The binder covered a surface made mostly of β-strands, with nonpolar side chains among charged ones and loops at the margins. This surface belonged to a translation elongation factor EFTu/EF1A C-terminal domain-containing protein from Variovorax beijingensis, and the binder was a 126-residue nanobody. Nothing was tested in an assay, so all structures and effects on binding were model predictions.

Target sequence: MPIAIIDFFDSNNGGRITPPYSGFRPKINVGGIHTSCFVESKEGEEVFNFGLKHKVSLRLIFPEIHTKTFVVGEDVELFEGSKLVGKGVIVDV

Starting nanobody sequence: QVQLVESGGGLVQPGGSLRLSCAASGSFSSNGIEGWYRQAPGKQRELVAHIFGDGSTLYADSVKGRFTISRDNAKNTVYLQMNSLKPEDTAVYYCNEYQWPSGWSAGSRSRVKVSWGQGTQVTVSS

Here is the predicted structure of the unmutated complex.
């Protein structure tokens, strides 16, 4: 299961008004592949507070489609609708 | 782009200790993350430890309590103290840095940059 380090953006930075909860289900872009995933804290955080880097697991709904794009160092973008709510990097697969 | 050079690997008996060093060509980013990875023959490279800009640390479960990552920013060096070494710790150890660009925001096209060292061999064997 891929692990990433993600920053979440507040509304002043083009993102959310409130921090997302652990377990939320954004759309993810890794290597140009767009899909839905569950984003869960690896550190037991209930919410992803802004201004911190978060270690998260990326649980893909369709994992078979995306195994080749998930490599250490690859960029991760998280979306809710057209809004980019988080960015980061894959650090473990 | 920072250059990273590992040293301190070698042959050690089970139960022994080694200290790995990772020297950087320039200052580590205060907003960056440095880490150690390892790769045994025929296996995938795996994460060992991270150290964050604020000095907090994270470890793989297999090394918790035995390994300690640290950073000396004045010397531009990251260390991995490895105690109670086991044969399964045998691998090439790589250091890296994830470097966040300035102006990191939702609207920016900036990317996290990754730098890797060349690796140092650790062999744990009687």
């Amino acid at each position: 299961m891929p692990i990433a380090i993600i920053d979440f953006f507040d509304s002043n930075n083009g993102g959310r008004i409130t921090p997302p909860y652990s377990g939320f289900r954004p759309k993810i872009n890794v290597g140009g592949i767009h899909t839905s995933c569950f984003v869960e804290s690896k550190e037991g955080e209930e919410v992803f507070n802004f201004g911190l880097k978060h270690k998260v697991s990326l649980r893909l709904i369709f994992p078979e489609i995306h195994t080749k794009t998930f490599v250490v160092g690859e960029d991760v973008e998280l979306f809710e609708g057209s809004k980019l709510v988080g960015k980061g990097v894959i650090v473990d697969v | 782009q920072v250059q990273l050079v590992e040293s301190g690997g070698g042959l050690v008996q089970p139960g022994g200790s080694l200290r790995l060093s990772c020297a950087a060509s320039g200052s580590f980013s205060s907003n960056g993350i440095e880490g150690w990875y390892r790769q045994a023959p025929g296996k995938q490279r795996e994460l060992v430890a991270h150290i964050f800009g604020d000095g907090s640390t994270l470890y793989a479960d297999s090394v918790k309590g035995r390994f300690t990552i640290s950073r000396d920013n004045a010397k531009n060096t990251v260390y991995l103290q490895m105690n109670s070494l086991k044969p399964e710790d045998t691998a090439v150890y790589y250091c890296n840095e994830y470097q966040w660009p300035s102006g990191w925001s939702a609207g920016s096209r900036s990317r996290v940059k990754v730098s890797w060292g060349q690796g140092t061999q650790v062999t744990v064997s009687s």

Residues were numbered sequentially along each chain, without an antibody numbering scheme. Each candidate carried substitutions in the nanobody and was compared with the parent sequence, the best design up to that point.

The first candidate, H50R, replaced a CDR2 histidine that rested against target V91. Predicted binding was far weaker, and no reliable complex was obtained. A long, charged arginine may have been hard to accommodate beside this nonpolar residue.

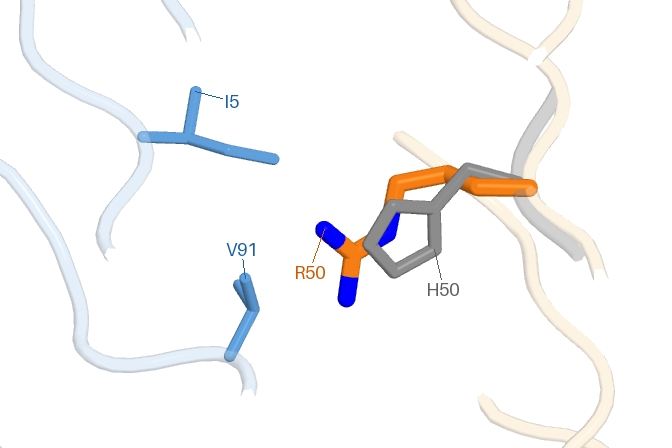
H50R overlaid on the parent's pose near target I5 and V91, with the old side chain gray, the new one orange and target residues blue. The close-ups each come from a single predicted structure, whose polar contacts are dashed; the text follows the consensus of the predictions, so the two can differ.

L58Y and W104Y were introduced together. In CDR2, L58 had touched target E43 and K55, while W104 in CDR3 had hydrogen-bonded to target D7 and lain against D7, F9, K87 and G88. Predicted affinity was much lower. The model found no convincing placement, and neither substitution could be singled out as the cause.

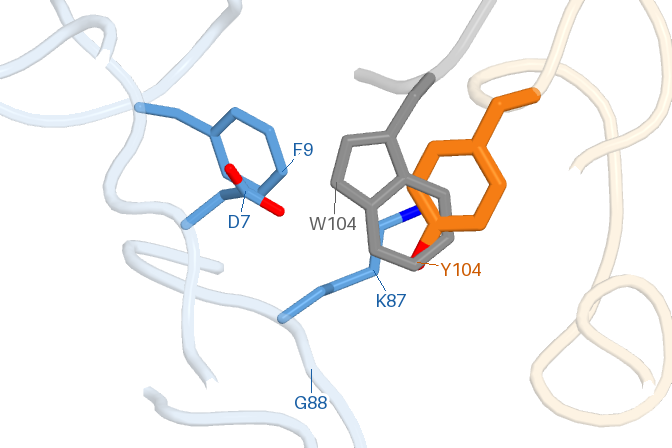
W104Y overlaid on the parent's pose, with target D7, F9, K87 and G88.

Two CDR3 substitutions followed, Y98F and R109T. Y98 had contacted target V89 and V91, whereas R109 had no consistent partner. Predicted binding was stronger, and this candidate became the parent sequence. F98 kept both valines and added target V72, while T109 stayed clear of the target. Removing the hydroxyl plausibly suited this nonpolar patch, although the substitutions were not tested separately.

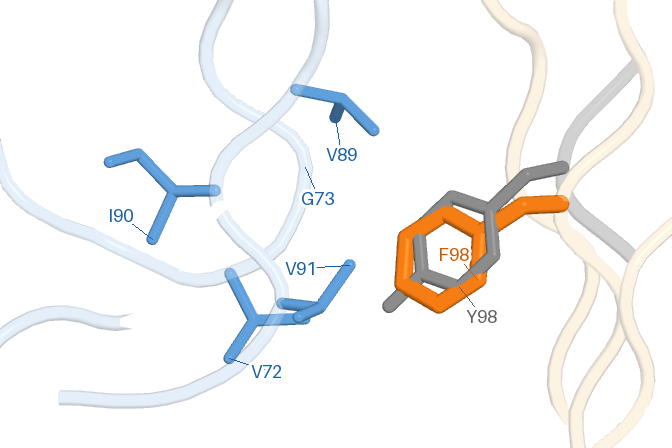
Y98F with target V72, V89 and V91.

W100V and R111K altered CDR3 where W100 had lain against target I5, K53 and V89, and R111 had formed salt bridges with target E74 and D75. The pair was predicted to be damaging. V100 only grazed K53, and K111 touched D75 without either salt bridge. Hydrogen bonds from binder W104 to target D7 and from the binder S105 backbone to target K87 also disappeared. Lost nonpolar coverage, lost charge pairing or both could have been responsible.

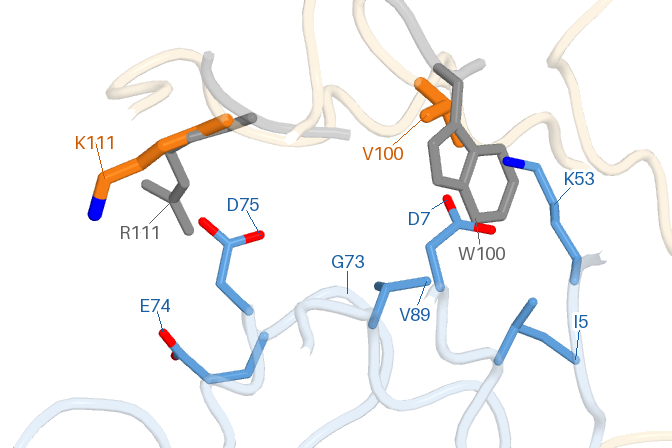
W100V and R111K with target I5, K53, E74, D75 and V89.

The next candidate combined F52Y with W104N. F52, in CDR2, had contacted target I5 and K55, and W104 had covered target K87 and G88 while hydrogen-bonding to D7. Predicted affinity was lower. Y52 only brushed target I5, E43 and K55. N104 kept the D7 bond but left K87 and G88, and binder S105 and S108 each lost a hydrogen bond to K87. This suggested that a ring at position 104 helped seat the loop, though F52Y confounded the comparison.

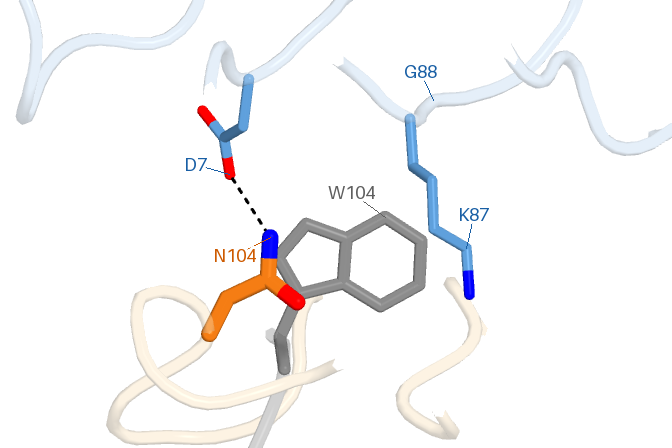
W104N with target D7, K87 and G88.

F98D exchanged the ring lying on target V72, V89 and V91 for a carboxylate. It was predicted to be severely damaging, with no dependable binding mode. Burying a charge among three valines would probably have cost hydration without supplying a partner.

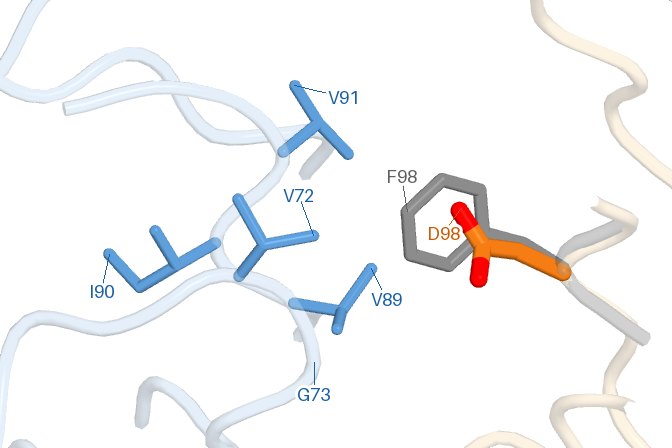
F98D overlaid on the parent's pose, with target V72, V89 and V91.

In CDR3, A106F and V112Q replaced residues that touched target F9 and V89, respectively. Predicted binding was far weaker, and the nanobody could not be placed with confidence. Crowding by the phenylalanine and a polar amide beside V89 were both possible causes.

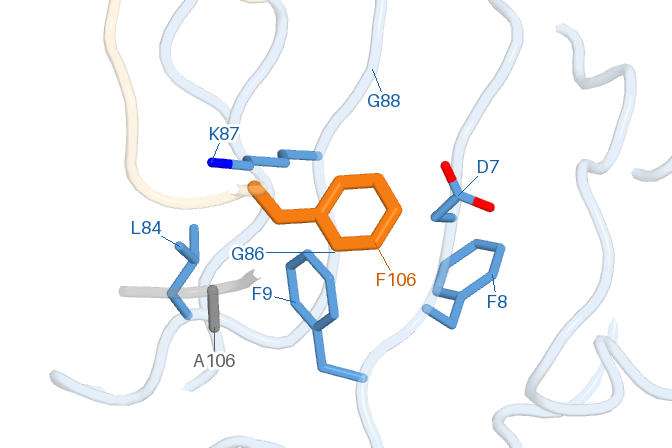
A106F overlaid on the parent's pose, with target F9, L84 and K87.

L58W, F98V and W100S were then combined. L58 had touched target K55, F98 the three target valines, and W100 target I5, K53 and V89. Predicted affinity was much lower, and no credible complex emerged. Removing two central rings probably left the nonpolar surface poorly covered, but the bulkier residue at 58 may also have contributed.

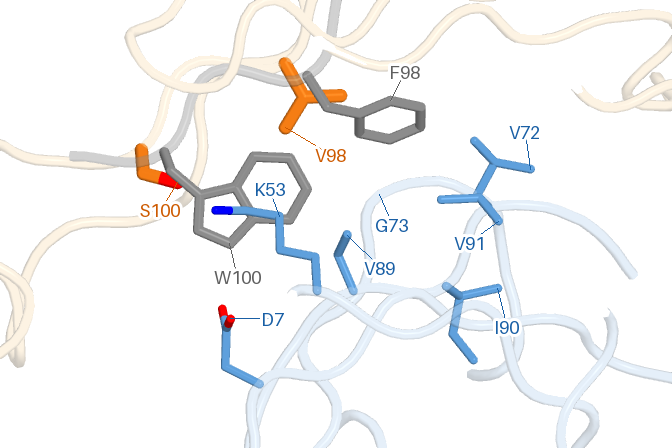
F98V and W100S overlaid on the parent's pose, with target K53, V72, V89 and V91.

W100F alone changed the ring that met target I5, K53 and V89. This was predicted to be advantageous and was carried forward. F100 retained all three contacts, while the rest of CDR3 traded partners. Binder W104 reached target F9, S105 reached target N13, and A106 formed a backbone-to-backbone hydrogen bond with N13, although hydrogen bonds to target D7 and K87 were lost. The smaller ring apparently covered the same site while letting the loop settle differently.

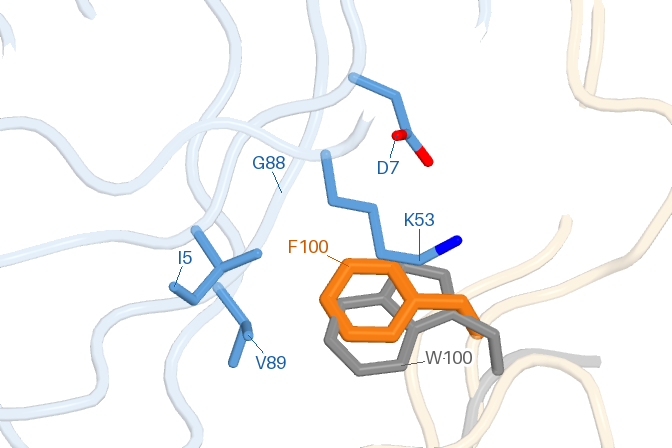
W100F with target I5, K53 and V89.

F52Y and L58Y were next paired in CDR2, where F52 had contacted target I5 and K55, and L58 had contacted K55. Predicted binding was stronger, giving a new parent sequence. Y52 lightly touched target I5, E43 and K55, and Y58 lay against K55. Binder H50 gained a hydrogen bond to K55, and W104 gained contact with target D7. Better engagement of the lysine may have helped. Both substitutions had appeared in unfavorable candidates, so their effects seemed to depend on the accompanying residues.

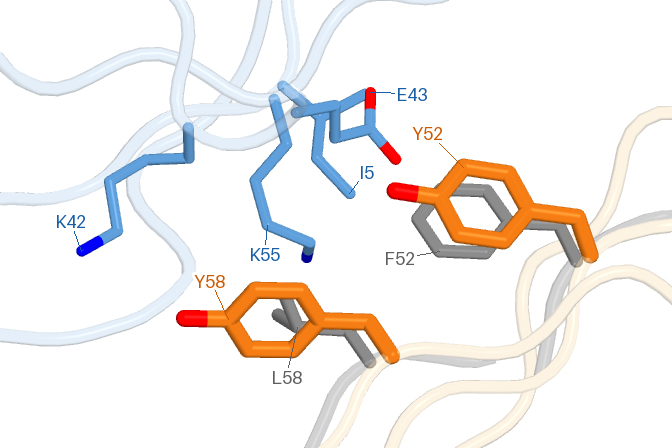
F52Y and L58Y with target I5, K42, E43 and K55.

I33E and S105A replaced a CDR1 isoleucine touching target I5 and K53 and a CDR3 serine touching target N13. Predicted affinity was far lower, and the model gave no trustworthy arrangement. A carboxylate against I5 was a plausible cause despite the nearby lysine, but S105A was not isolated.

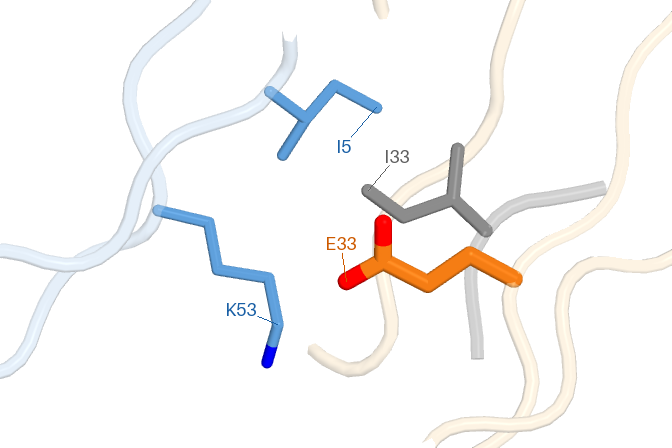
I33E with target I5 and K53.

F98S placed a small polar residue where the ring had spanned target V72, V89 and V91. Predicted binding was much weaker, with no well-defined complex. Since serine is uncharged, the result suggested that this position needed nonpolar bulk as well as neutrality.

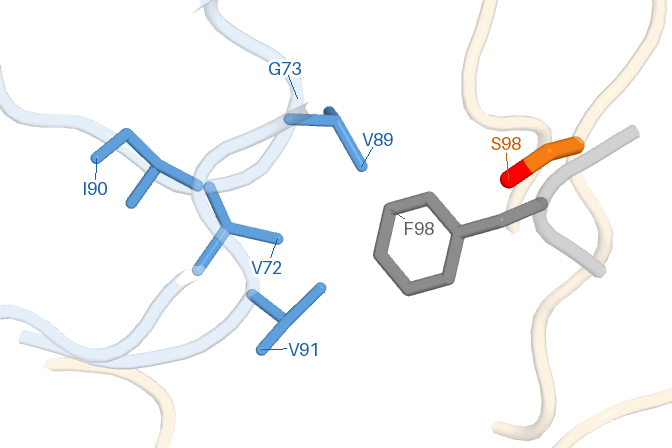
F98S overlaid on the parent's pose, with target V72, V89 and V91.

G103D changed a CDR3 glycine that had no regular contact with the target. It was predicted to be tolerated, with little change, and was not retained. Binder Y52 gained a hydrogen bond to target K55, but D103 found no partner and probably remained in solvent.

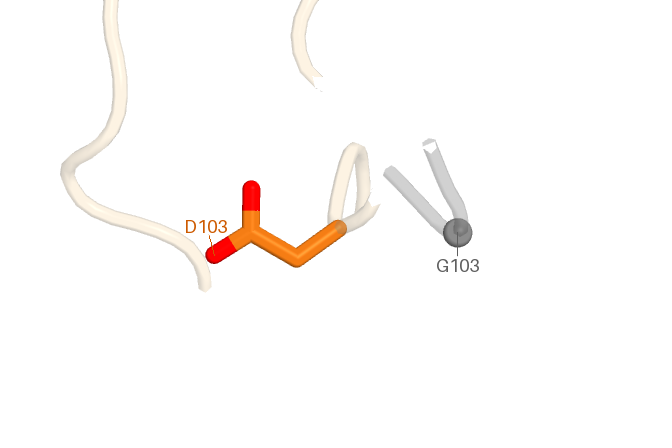
G103D, with no target residue close enough to be drawn.

S105L enlarged the CDR3 residue beside target N13. Predicted affinity was essentially unchanged, and the parent sequence was kept. L105 skimmed target F9 and N13, while binder A106 lost its backbone bond to N13 and its contact with target L84. The serine side chain therefore appeared replaceable.

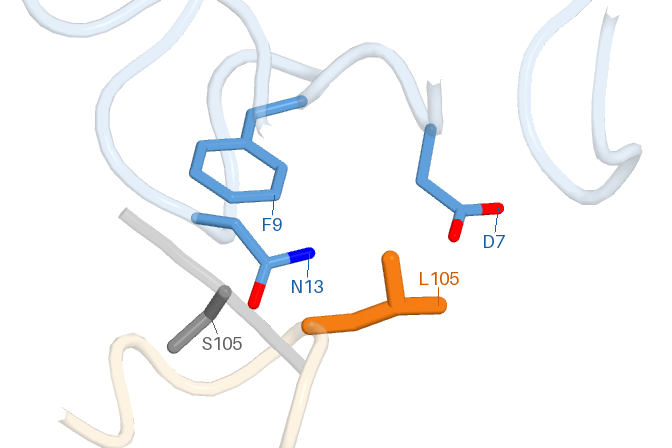
S105L with target D7, F9 and N13.

S108R replaced a CDR3 serine whose backbone hydrogen-bonded to target K87. Predicted binding was weaker. R108 kept that bond, so the contacts did not explain the result, although repulsion from the lysine was possible.

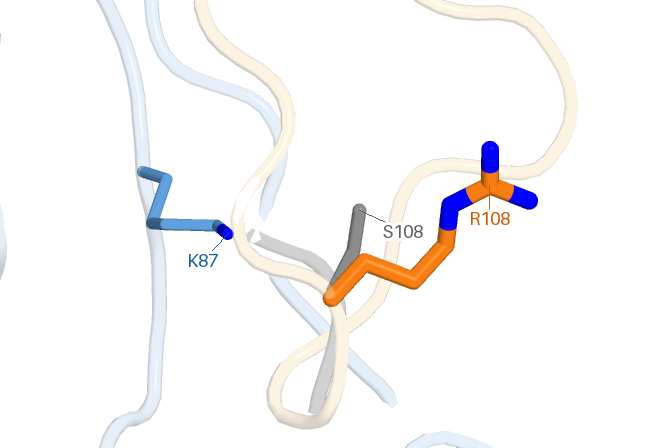
S108R with target K87.

Another candidate carried I33V, W104Y and G107S. I33 had touched target I5 and K53, W104 had covered target D7, K87 and G88, and G107 in CDR3 had no lasting contact. Predicted affinity was higher, and all three entered the parent sequence. V33 and Y104 preserved their predecessors' contacts, and S107 made none. Y104 added a hydrogen bond to the target G88 backbone, and binder Y52 added one to target K55. These bonds may have helped, but no single substitution could be credited. W104Y, part of an earlier unfavorable pair, was evidently acceptable in this setting.

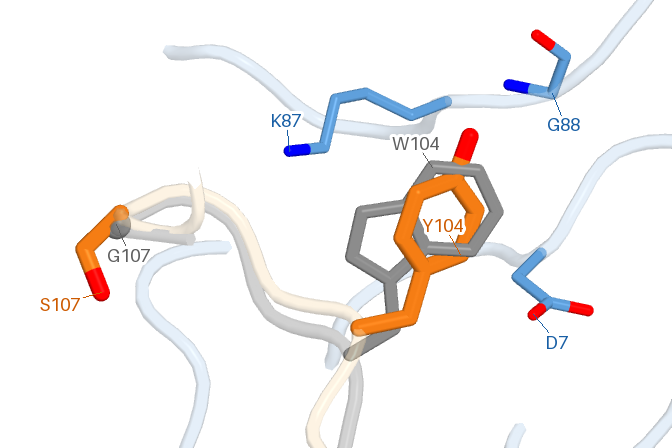
W104Y and G107S with target D7, K87 and G88.

Y104F and R111G removed the hydroxyl of a tyrosine that covered target D7, K87 and G88 and bonded to the G88 backbone, along with the arginine paired with target E74 and D75. Predicted binding was about the same, and the parent sequence stood. F104 still touched D7 and K87, while G111 hardly reached D75. The backbone of binder V112 gained a hydrogen bond to D75, and that of S105 lost one to K87. Neither the G88 bond nor the salt bridges appeared essential, which pointed to W100V as the likelier liability in its earlier pairing with R111K.

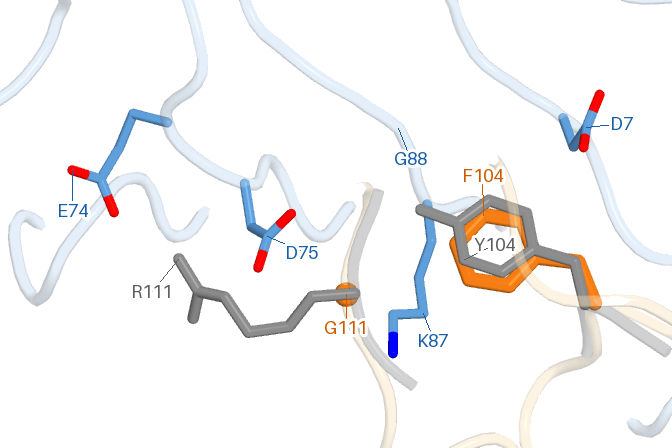
Y104F and R111G with target D7, E74, D75, K87 and G88.

The best design overall carried I33V, F52Y, L58Y, Y98F, W100F, W104Y, G107S and R109T. Its predicted binding was far stronger than that of the starting nanobody, and its interface was modelled with confidence.

Final nanobody sequence: QVQLVESGGGLVQPGGSLRLSCAASGSFSSNGVEGWYRQAPGKQRELVAHIYGDGSTYYADSVKGRFTISRDNAKNTVYLQMNSLKPEDTAVYYCNEFQFPSGYSASSTSRVKVSWGQGTQVTVSS

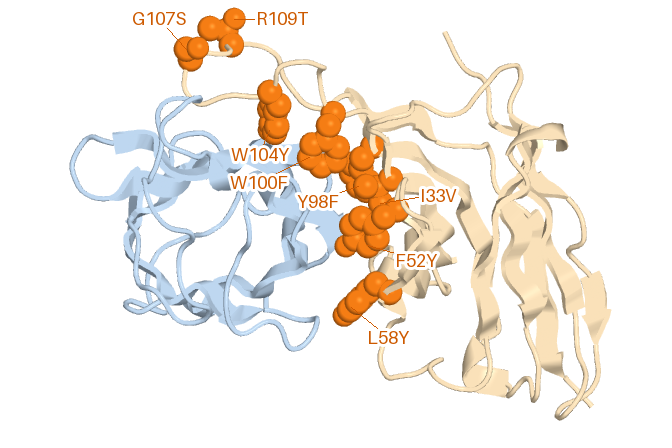
The whole final complex, with the target pale blue, the binder pale orange and side chains that differ from the start as orange spheres.

Taken together, the predictions favored nonpolar coverage of target I5, V72, V89 and V91, with phenylalanines at binder positions 98 and 100 and a small aliphatic residue at 33. They also favored an aromatic ring at binder 104 over target D7 and K87, and H50, Y52 and Y58 around target K55. Binder framework residues Y37, L47 and W116 contacted target V72, V91 and D92 but were never varied. CDR3 backbone bonds to target N13 and K87 completed the interface, while the side chains at binder 103, 105 and 111 appeared more forgiving. The predictions argued against small or charged residues at binder 98 and arginine at 50 or 108. Less certainly, because the evidence came from combined substitutions, they disfavored a small residue at 100 or 104, glutamate at 33, and bulk at 106 together with a polar residue at 112.